Q: The target is the bacterial transcription elongation factor GreA: MDYYLTQERLQELKQELNYLKTEKRLEVAERLKRAKELGDLSENSEYFEAREEQGQVEGRIAELEDIIKNATIIQKAASKDKVSIGSTIEIAKDGLKSKFTIVGSNEARPEAGLISNESPLGRAFLDKKAGDLVKVKTPGGEVSYKIVSIE

The starting minibinder is: GKYPEMSYLEQIIAYLKEVFGLDVPKMKAESTLPLYQLVQMPFSTVVKTKEQAKELRKEVKEELNNKKDLSKGEKKFLRTLLDVVEKYLQ

The two are predicted to dock like this:
Amino acid sequence: MDYYLTQERLQELKQELNYLKTEKRLEVAERLKRAKELGDLSENSEYFEAREEQGQVEGRIAELEDIIKNATIIQKAASKDKVSIGSTIEIAKDGLKSKFTIVGSNEARPEAGLISNESPLGRAFLDKKAGDLVKVKTPGGEVSYKIVSIE
Amino acid sequence: GKYPEMSYLEQIIAYLKEVFGLDVPKMKAESTLPLYQLVQMPFSTVVKTKEQAKELRKEVKEELNNKKDLSKGEKKFLRTLLDVVEKYLQ
């Protein structure tokens, strides 16, 4: 799975992962141990809740490891009023829509929706607004794309 | 335009490189939906008729079947383009 995160968001996820692996995992293991020691003296609800929480914690850890391993760092856009580096835009041509994010050339991976600000498409869209028709030169001539939205 | 005798597949690859900056031989194979949407754009520009789509389908299948040293990225691109073509021909 491909993930696109700001540096700030990536650091937040790394902090969450560290917390889960170092503190929360141990807390849940102790909760489960205590629930087992009291299982015969009370209802099984605490044991099942501890088991469920353990699964949730381990599932979240696996998810975060995947995100962090596979994340591409993008610059956060300053505003949604016009296209800038970090903007995610939806464009349309002939009823077909595509969404991509404008990034620096070092972060570009067009196959993942990350288009360089120095590419012909990226340069053509910088400073444009939602609703604009943007002309782009292609090998087969000039085409126009409409900016449907800016996120 | 610039490429009067290029196959439809070659036209799409050139479009992706010159407009979107996608270098198909070097692309990574990790994306699914963004690549599908990206490929649709040059497809809709290069291919206008079902006959052209059938010729492109033949070109893509030949590349997949006959070329032994395709990268994982190239295979992903070709299979994604084939999906776009088959959807159009339905």
């Amino acid at each position: 799975m491909d993930y696109y995160l700001t540096q700030e968001r990536l650091q937040e996820l790394k902090q969450e992962l560290n917390y889960l692996k170092t503190e929360k995992r141990l807390e849940v293991a102790e909760r489960l141990k205590r629930a087992k020691e009291l299982g015969d003296l009370s209802e099984n609800s605490e044991y099942f809740e501890a088991r469920e929480e353990q699964g949730q914690v381990e599932g979240r850890i696996a998810e975060l490891e995947d995100i962090i391993k596979n994340a591409t760092i993008i610059q956060k856009a300053a505003s949604k009023d016009k296209v800038s580096i970090g903007s995610t835009i939806e464009i349309a041509k002939d009823g077909l829509k595509s969404k991509f994010t404008i990034v620096g050339s070092n972060e570009a991976r067009p196959e993942a929706g990350l288009i360089s600000n120095e590419s012909p498409l990226g340069r053509a869209f910088l400073d444009k607004k939602a609703g604009d028709l943007v002309k782009v030169k292609t090998p087969g001539g000039e085409v126009s794309y409409k900016i449907v939205s800016i996120e | 335009g610039k490429y009067p005798e290029m196959s439809y597949l070659e036209q799409i690859i050139a479009y992706l490189k010159e407009v979107f900056g996608l270098d198909v031989p070097k692309m990574k194979a990790e994306s699914t939906l963004p690549l599908y949407q990206l490929v649709q754009m040059p497809f809709s520009t290069v291919v206008k008729t079902k006959e052209q789509a059938k010729e492109l389908r033949k070109e893509v299948k030949e590349e997949l079947n006959n070329k032994k040293d395709l990268s994982k990225g190239e295979k992903k691109f070709l299979r994604t383009l084939l999906d776009v073509v088959e959807k159009y021909l339905q």

All structures and binding outcomes here are computed predictions, not measurements.

In the first trial, is Ser31 to Lys an improvement over the starting design?

A: No, it is predicted to be on par. Neither serine nor lysine makes a lasting contact with the target from this binder loop. The starting design remains the running best.

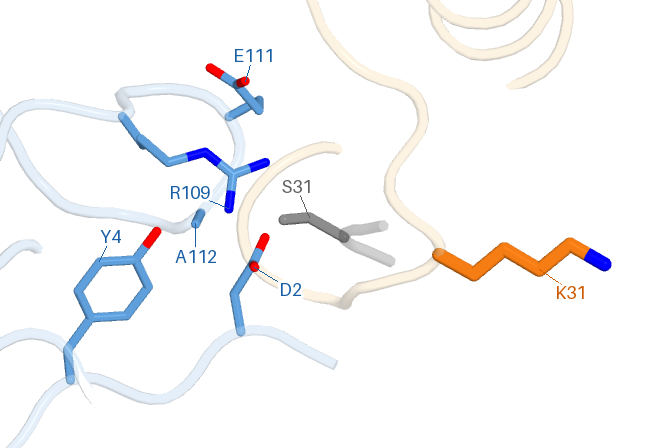
Ser31 to Lys, with the old side chain gray, the new one orange and target residues, including Arg109 and Glu111, blue. Here and below, any dashes link polar atoms that lie close in one sampled model; a bond that most other predictions lack is treated as absent in the text.

Q: Before I order Thr45 to Ile, does it hurt binding?

A: No, the prediction is essentially neutral. In the binder's second helix, threonine only grazes the target's Lys93 and Val143, while isoleucine rests against Val143. Binder Met41 also trades target Leu96 and Lys97 for Ile91, so gains and losses may cancel. Thr45 stays.

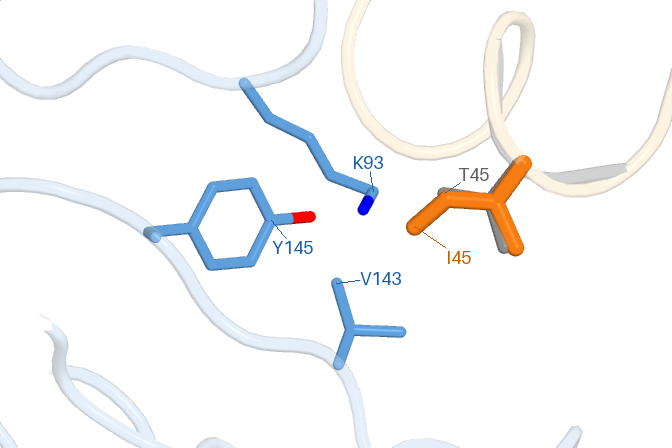
Thr45 to Ile, with target Lys93, Val143 and Tyr145.

Q: Does Met41 to Ile cost us anything?

A: Yes, predicted binding drops. From the second helix, methionine lies against the target's strand residues Leu96, Lys97, Ser98 and Tyr145. Isoleucine keeps Ser98 and Tyr145 and adds Phe100, but loses Leu96 and Lys97. A long, flexible chain probably fits this surface better than a short, branched one, so Met41 stays.

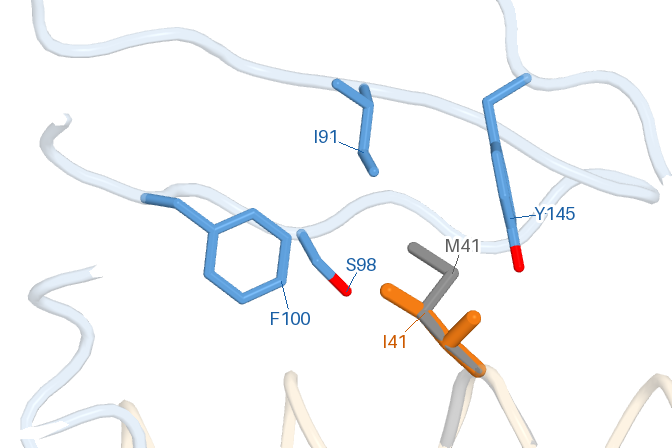
Met41 to Ile, with target Ile91, Ser98, Phe100 and Tyr145.

Q: Would you expect Pro34 to Asp to loosen the binder's hold?

A: Yes, the modelled hold loosens, and the change is dropped. Both residues touch target Ala112 from the second helix, but binder Phe20 loses its contact with target Ile115. A negative charge may also be unwelcome near the target's Glu111.

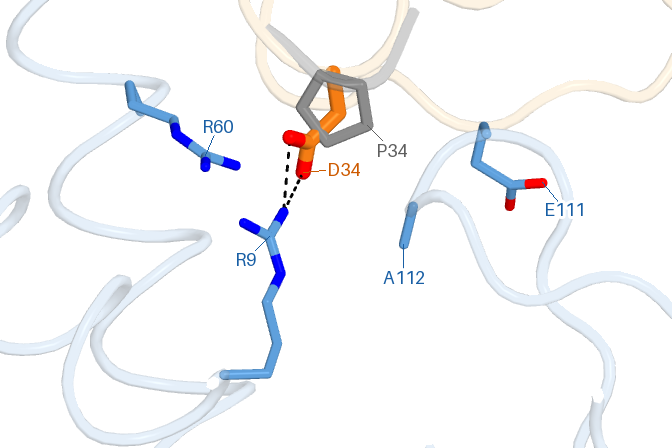
Pro34 to Asp, with target residues including Glu111 and Ala112.

Q: Can Leu22 to Val be regarded as beneficial?

A: No, it is predicted to be severely detrimental. This loop leucine nestles against target Pro110 and Glu111, and with valine the binder cannot be placed reliably on the target. Valine is also hydrophobic, which suggests that leucine's reach and shape matter. Leu22 stays.

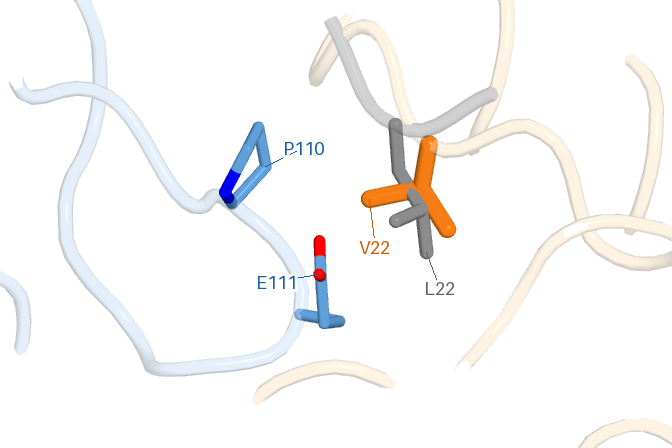
Leu22 to Val, with target Pro110 and Glu111.

Q: Is the variant combining Glu18 to Arg, Phe20 to Gln and Gln37 to Ile an improvement?

A: No, it is a large predicted step backward, with no dependable bound arrangement, and it is discarded. In the running best, first-helix Glu18 touches target Pro139, Phe20 sits against target Ile115 and Leu121, and second-helix Gln37 meets target Ser98. Putting polar glutamine on a hydrophobic patch is a plausible cause, but the trial cannot separate the three changes.

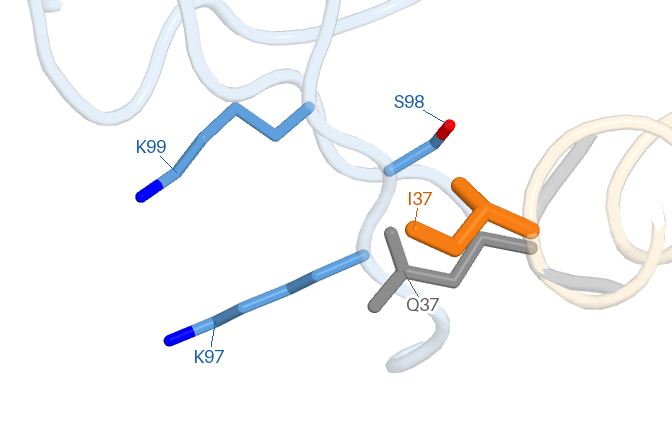
Gln37 to Ile laid onto the earlier design's pose, with target Lys97, Ser98 and Lys99.

Q: Before Gly21 to Glu goes on the order sheet, does it hurt binding?

A: No, it actually helps in the prediction. The loop glycine only brushes target Pro110, whereas glutamate lies against target Ser119 and Pro120. Binder Gln37 also gains a backbone hydrogen bond to target Ser98, and binder Met41 shifts from target Leu96 and Lys97 to Ile91. No new salt bridge appears, so the benefit may come from added packing. This becomes the running best.

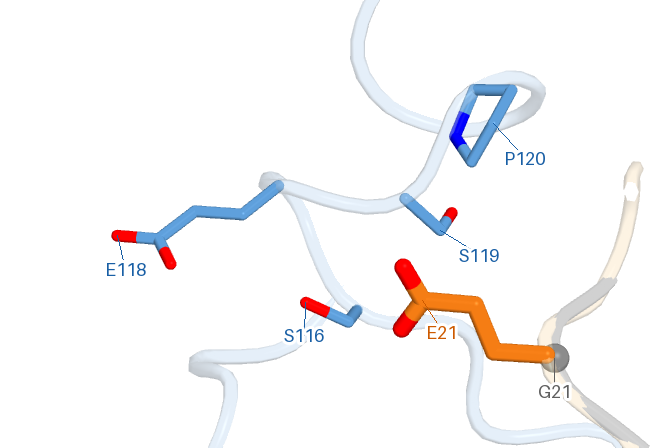
Gly21 to Glu, with target Ser116, Glu118, Ser119 and Pro120.

Q: Do Leu22 to Lys, Glu30 to Asp and Gln37 to Leu together cost us anything?

A: Yes, predicted binding falls sharply, no credible complex emerges, and none is kept. In the running best, Leu22 contacts target Pro110 and Glu111, loop residue Glu30 forms a salt bridge with target Arg109, and Gln37 meets target Ser98. Losing the leucine is suspect given the valine result, but the shorter acid or the change at 37 could contribute.

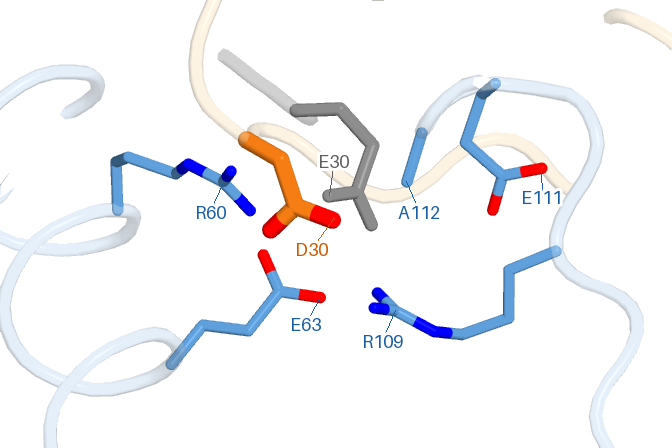
Glu30 to Asp laid onto the earlier design's pose, with target residues including Arg109 and Glu111.

Q: Would you expect Ala14 to Trp to loosen the hold?

A: No, the computed hold is about the same. Either residue touches target Pro139 from the first helix, and the large ring finds no additional partner. Ala14 stays.

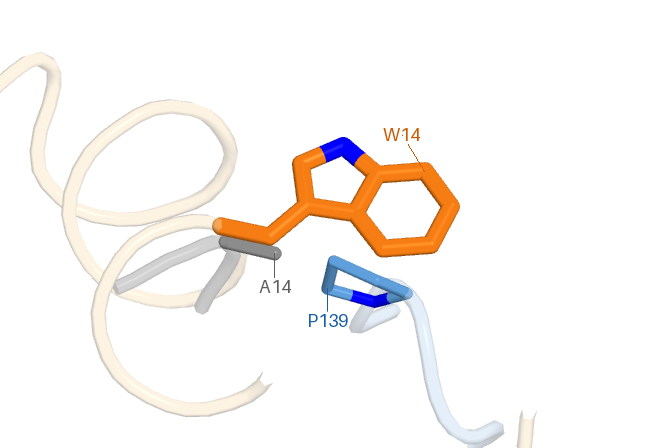
Ala14 to Trp, with target Pro139.

Q: Is Ser31 to Gln beneficial for engaging the target?

A: No, it is predicted to be detrimental, so Ser31 stays. Serine skims target Glu16 and Arg60 in the running best, while glutamine has no stable partner. Binder Gln37 gains a hydrogen bond to the backbone of target Lys99, so the contacts do not readily explain the decline.

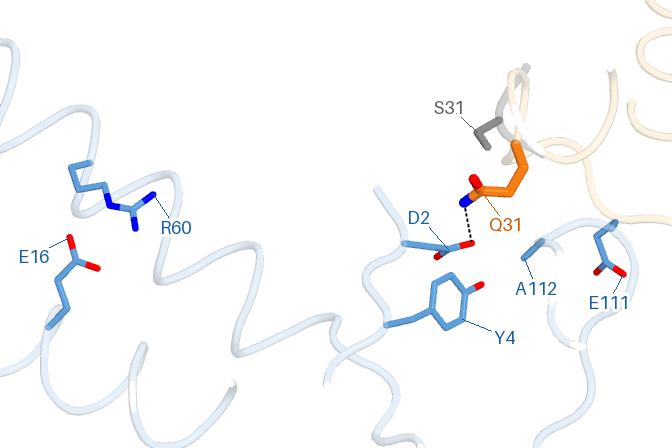
Ser31 to Gln, with target residues including Glu16, Arg60 and Glu111.

Q: Does Lys28 to His improve on the running best?

A: No, the two are modelled as on par. The loop lysine makes only glancing contact with target Glu111. Histidine gives a backbone hydrogen bond to that residue, which apparently adds little, and Lys28 stays.

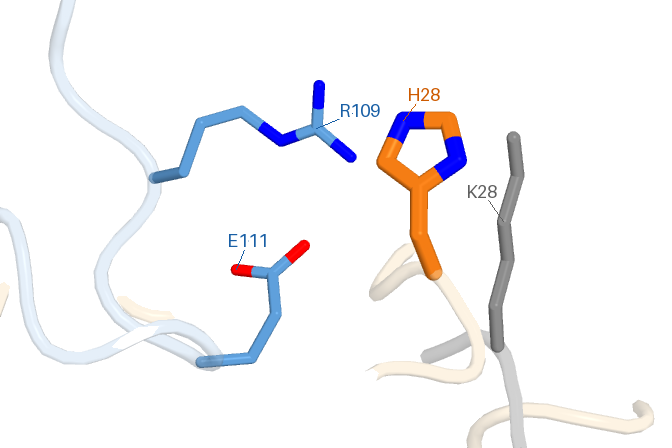
Lys28 to His, with target Arg109 and Glu111.

Q: Before I order Leu38 to Tyr, does it hurt binding?

A: Yes, predicted binding suffers. This second-helix leucine lightly touches target Pro110, Glu111 and Ile115. Tyrosine presses against target Phe100, Pro110 and Gly113 and hydrogen-bonds to the Gly113 backbone, while binder Glu30 loses its packing against target Glu111. The ring may crowd the site despite its new contacts. Leu38 stays.

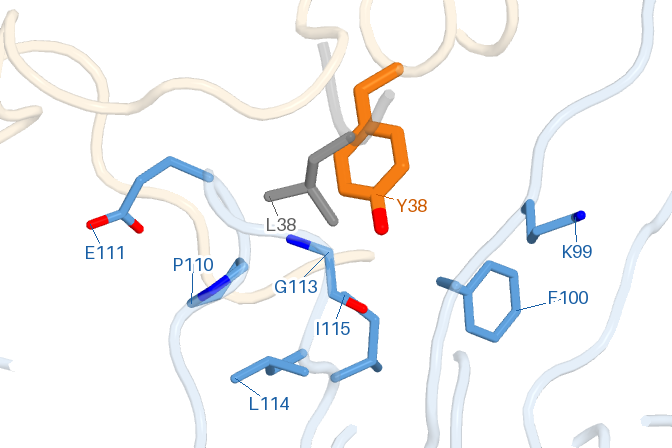
Leu38 to Tyr, with target residues including Phe100, Pro110 and Gly113.

Q: Is there a cost to combining Pro34 to Arg, Ser44 to Asp and Lys76 to Asn?

A: No, predicted binding holds. Arginine keeps target Ala112, reaches Lys99 and Gly113, and hydrogen-bonds to the Lys99 backbone. In the second helix, Asp44 settles against target Leu96, which serine only grazes. Position 76, in the fourth helix, has no regular partner either way. The added contacts bring no net gain, and none of the changes is kept.

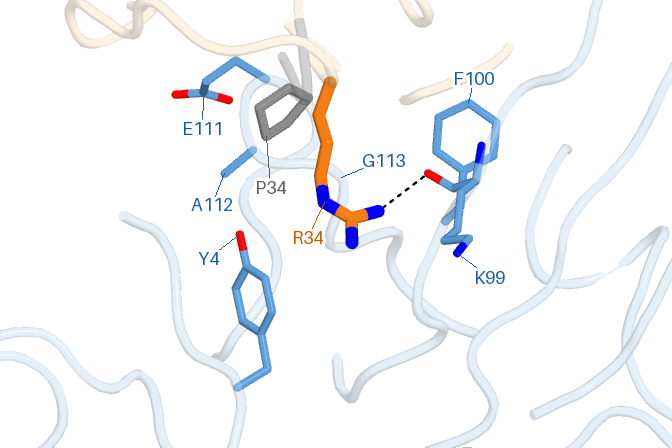
Pro34 to Arg, with target residues including Lys99, Ala112 and Gly113.

Q: Would Pro34 to Ala loosen the hold?

A: No, it is expected to tighten it, and it joins Glu21 in the running best. Alanine touches target Ala112 just as proline does, so the contacts offer no explanation. Perhaps a small, helix-friendly residue eases the backbone without bringing a charge, as aspartate and arginine do.

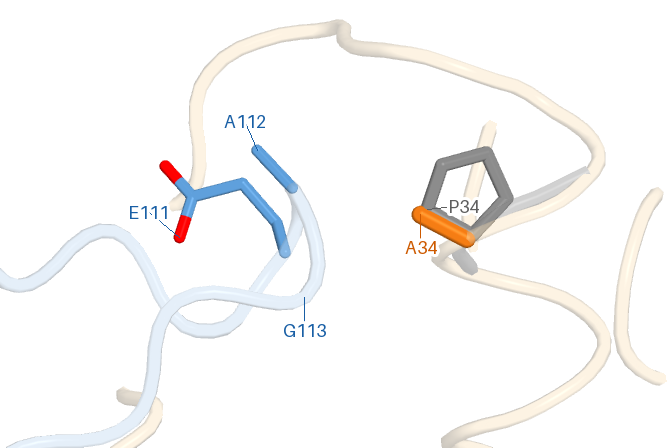
Pro34 to Ala, with target Glu111, Ala112 and Gly113.

Q: Can Pro42 to Ala be regarded as beneficial?

A: No, it is detrimental in the prediction. Neither residue has a steady target partner, but the interface shifts. Binder Lys28 and Thr32 gain hydrogen bonds with target Glu111, while binder Gln37, Met41 and Thr45 lose interactions with target Ser98, Phe100 and Val143, respectively. This proline may shape the second helix to fit the target's strands, and it stays.

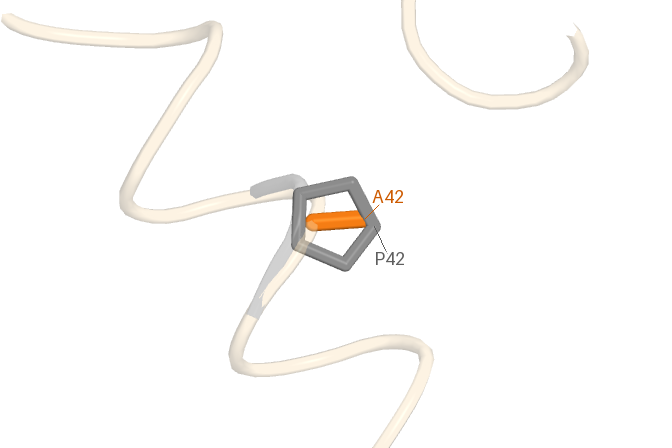
Pro42 to Ala, with no target residue close enough to be drawn.

Q: Is Thr32 to Ser an improvement over the running best?

A: No, predicted binding is level. The change removes a methyl group at a loop position where neither residue consistently touches the target. Thr32 stays.

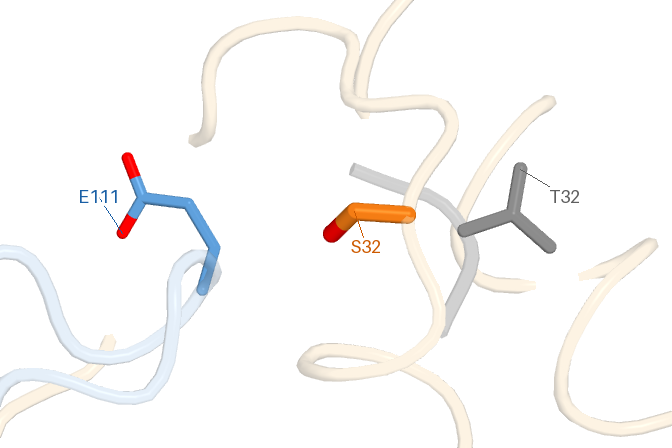
Thr32 to Ser, with target Glu111.

Q: Before I order Tyr15 to Phe, Leu16 to Ala and Gln52 to Glu together, do they hurt binding?

A: No, they are predicted to help, and all three enter the running best. In the first helix, Phe15 keeps tyrosine's contact with target Thr138 but lacks the hydroxyl for its hydrogen bond to target Tyr145. Position 16 beside it and position 52 in the third helix have no lasting target contact before or after. Binder Leu38 now packs against target Phe100 and Ile115, and binder Gln37 against target Lys99. The second helix may be seated better, though no single change can take the credit.

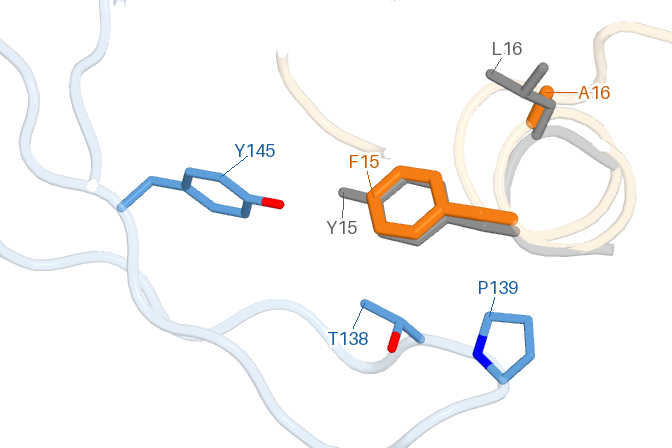
Tyr15 to Phe and Leu16 to Ala, with target Thr138, Pro139 and Tyr145.

Q: Which design is best overall?

A: The one carrying Tyr15 to Phe, Leu16 to Ala, Gly21 to Glu, Pro34 to Ala and Gln52 to Glu. It is predicted to bind far better than the start, with a confidently modelled interface: GKYPEMSYLEQIIAFAKEVFELDVPKMKAESTLALYQLVQMPFSTVVKTKEEAKELRKEVKEELNNKKDLSKGEKKFLRTLLDVVEKYLQ

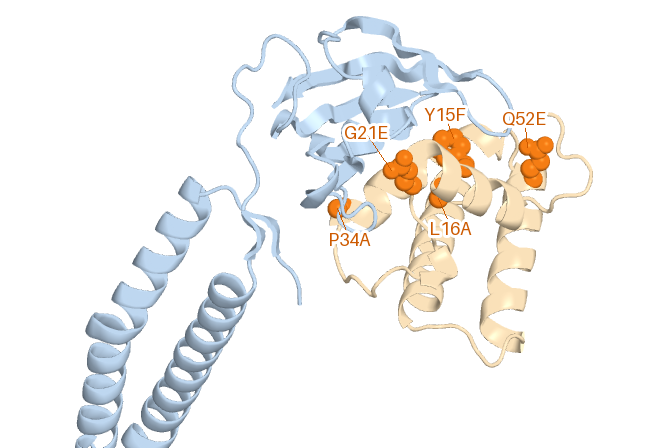
The final complex, with the target pale blue, the binder pale orange and side chains that differ from the start as orange spheres.

Q: What does this target want from a binder?

A: The predictions favor a largely hydrophobic interface. Binder Phe15, Val19 and Phe20 cover the target's Thr138, Leu121 and Ile115, and Val19 adds a backbone hydrogen bond to Leu121. In the following binder loop, they favor glutamate over glycine at 21, against target Ser119 and Pro120, and leucine at 22, against target Pro110 and Glu111. Binder Glu30 pairs with target Arg109, though it is never changed alone.

Along the binder's second helix, they favor small alanine at 34, leucine over bulky tyrosine at 38, flexible methionine at 41 against the target's strands, and proline at 42. Valine at 22 is the most damaging single change in the predictions, and aspartate at 34 and glutamine at 31 are also best avoided, as are the combinations that replace Gln37 along with Phe20 or Leu22. Extra contacts alone do not ensure better predicted binding.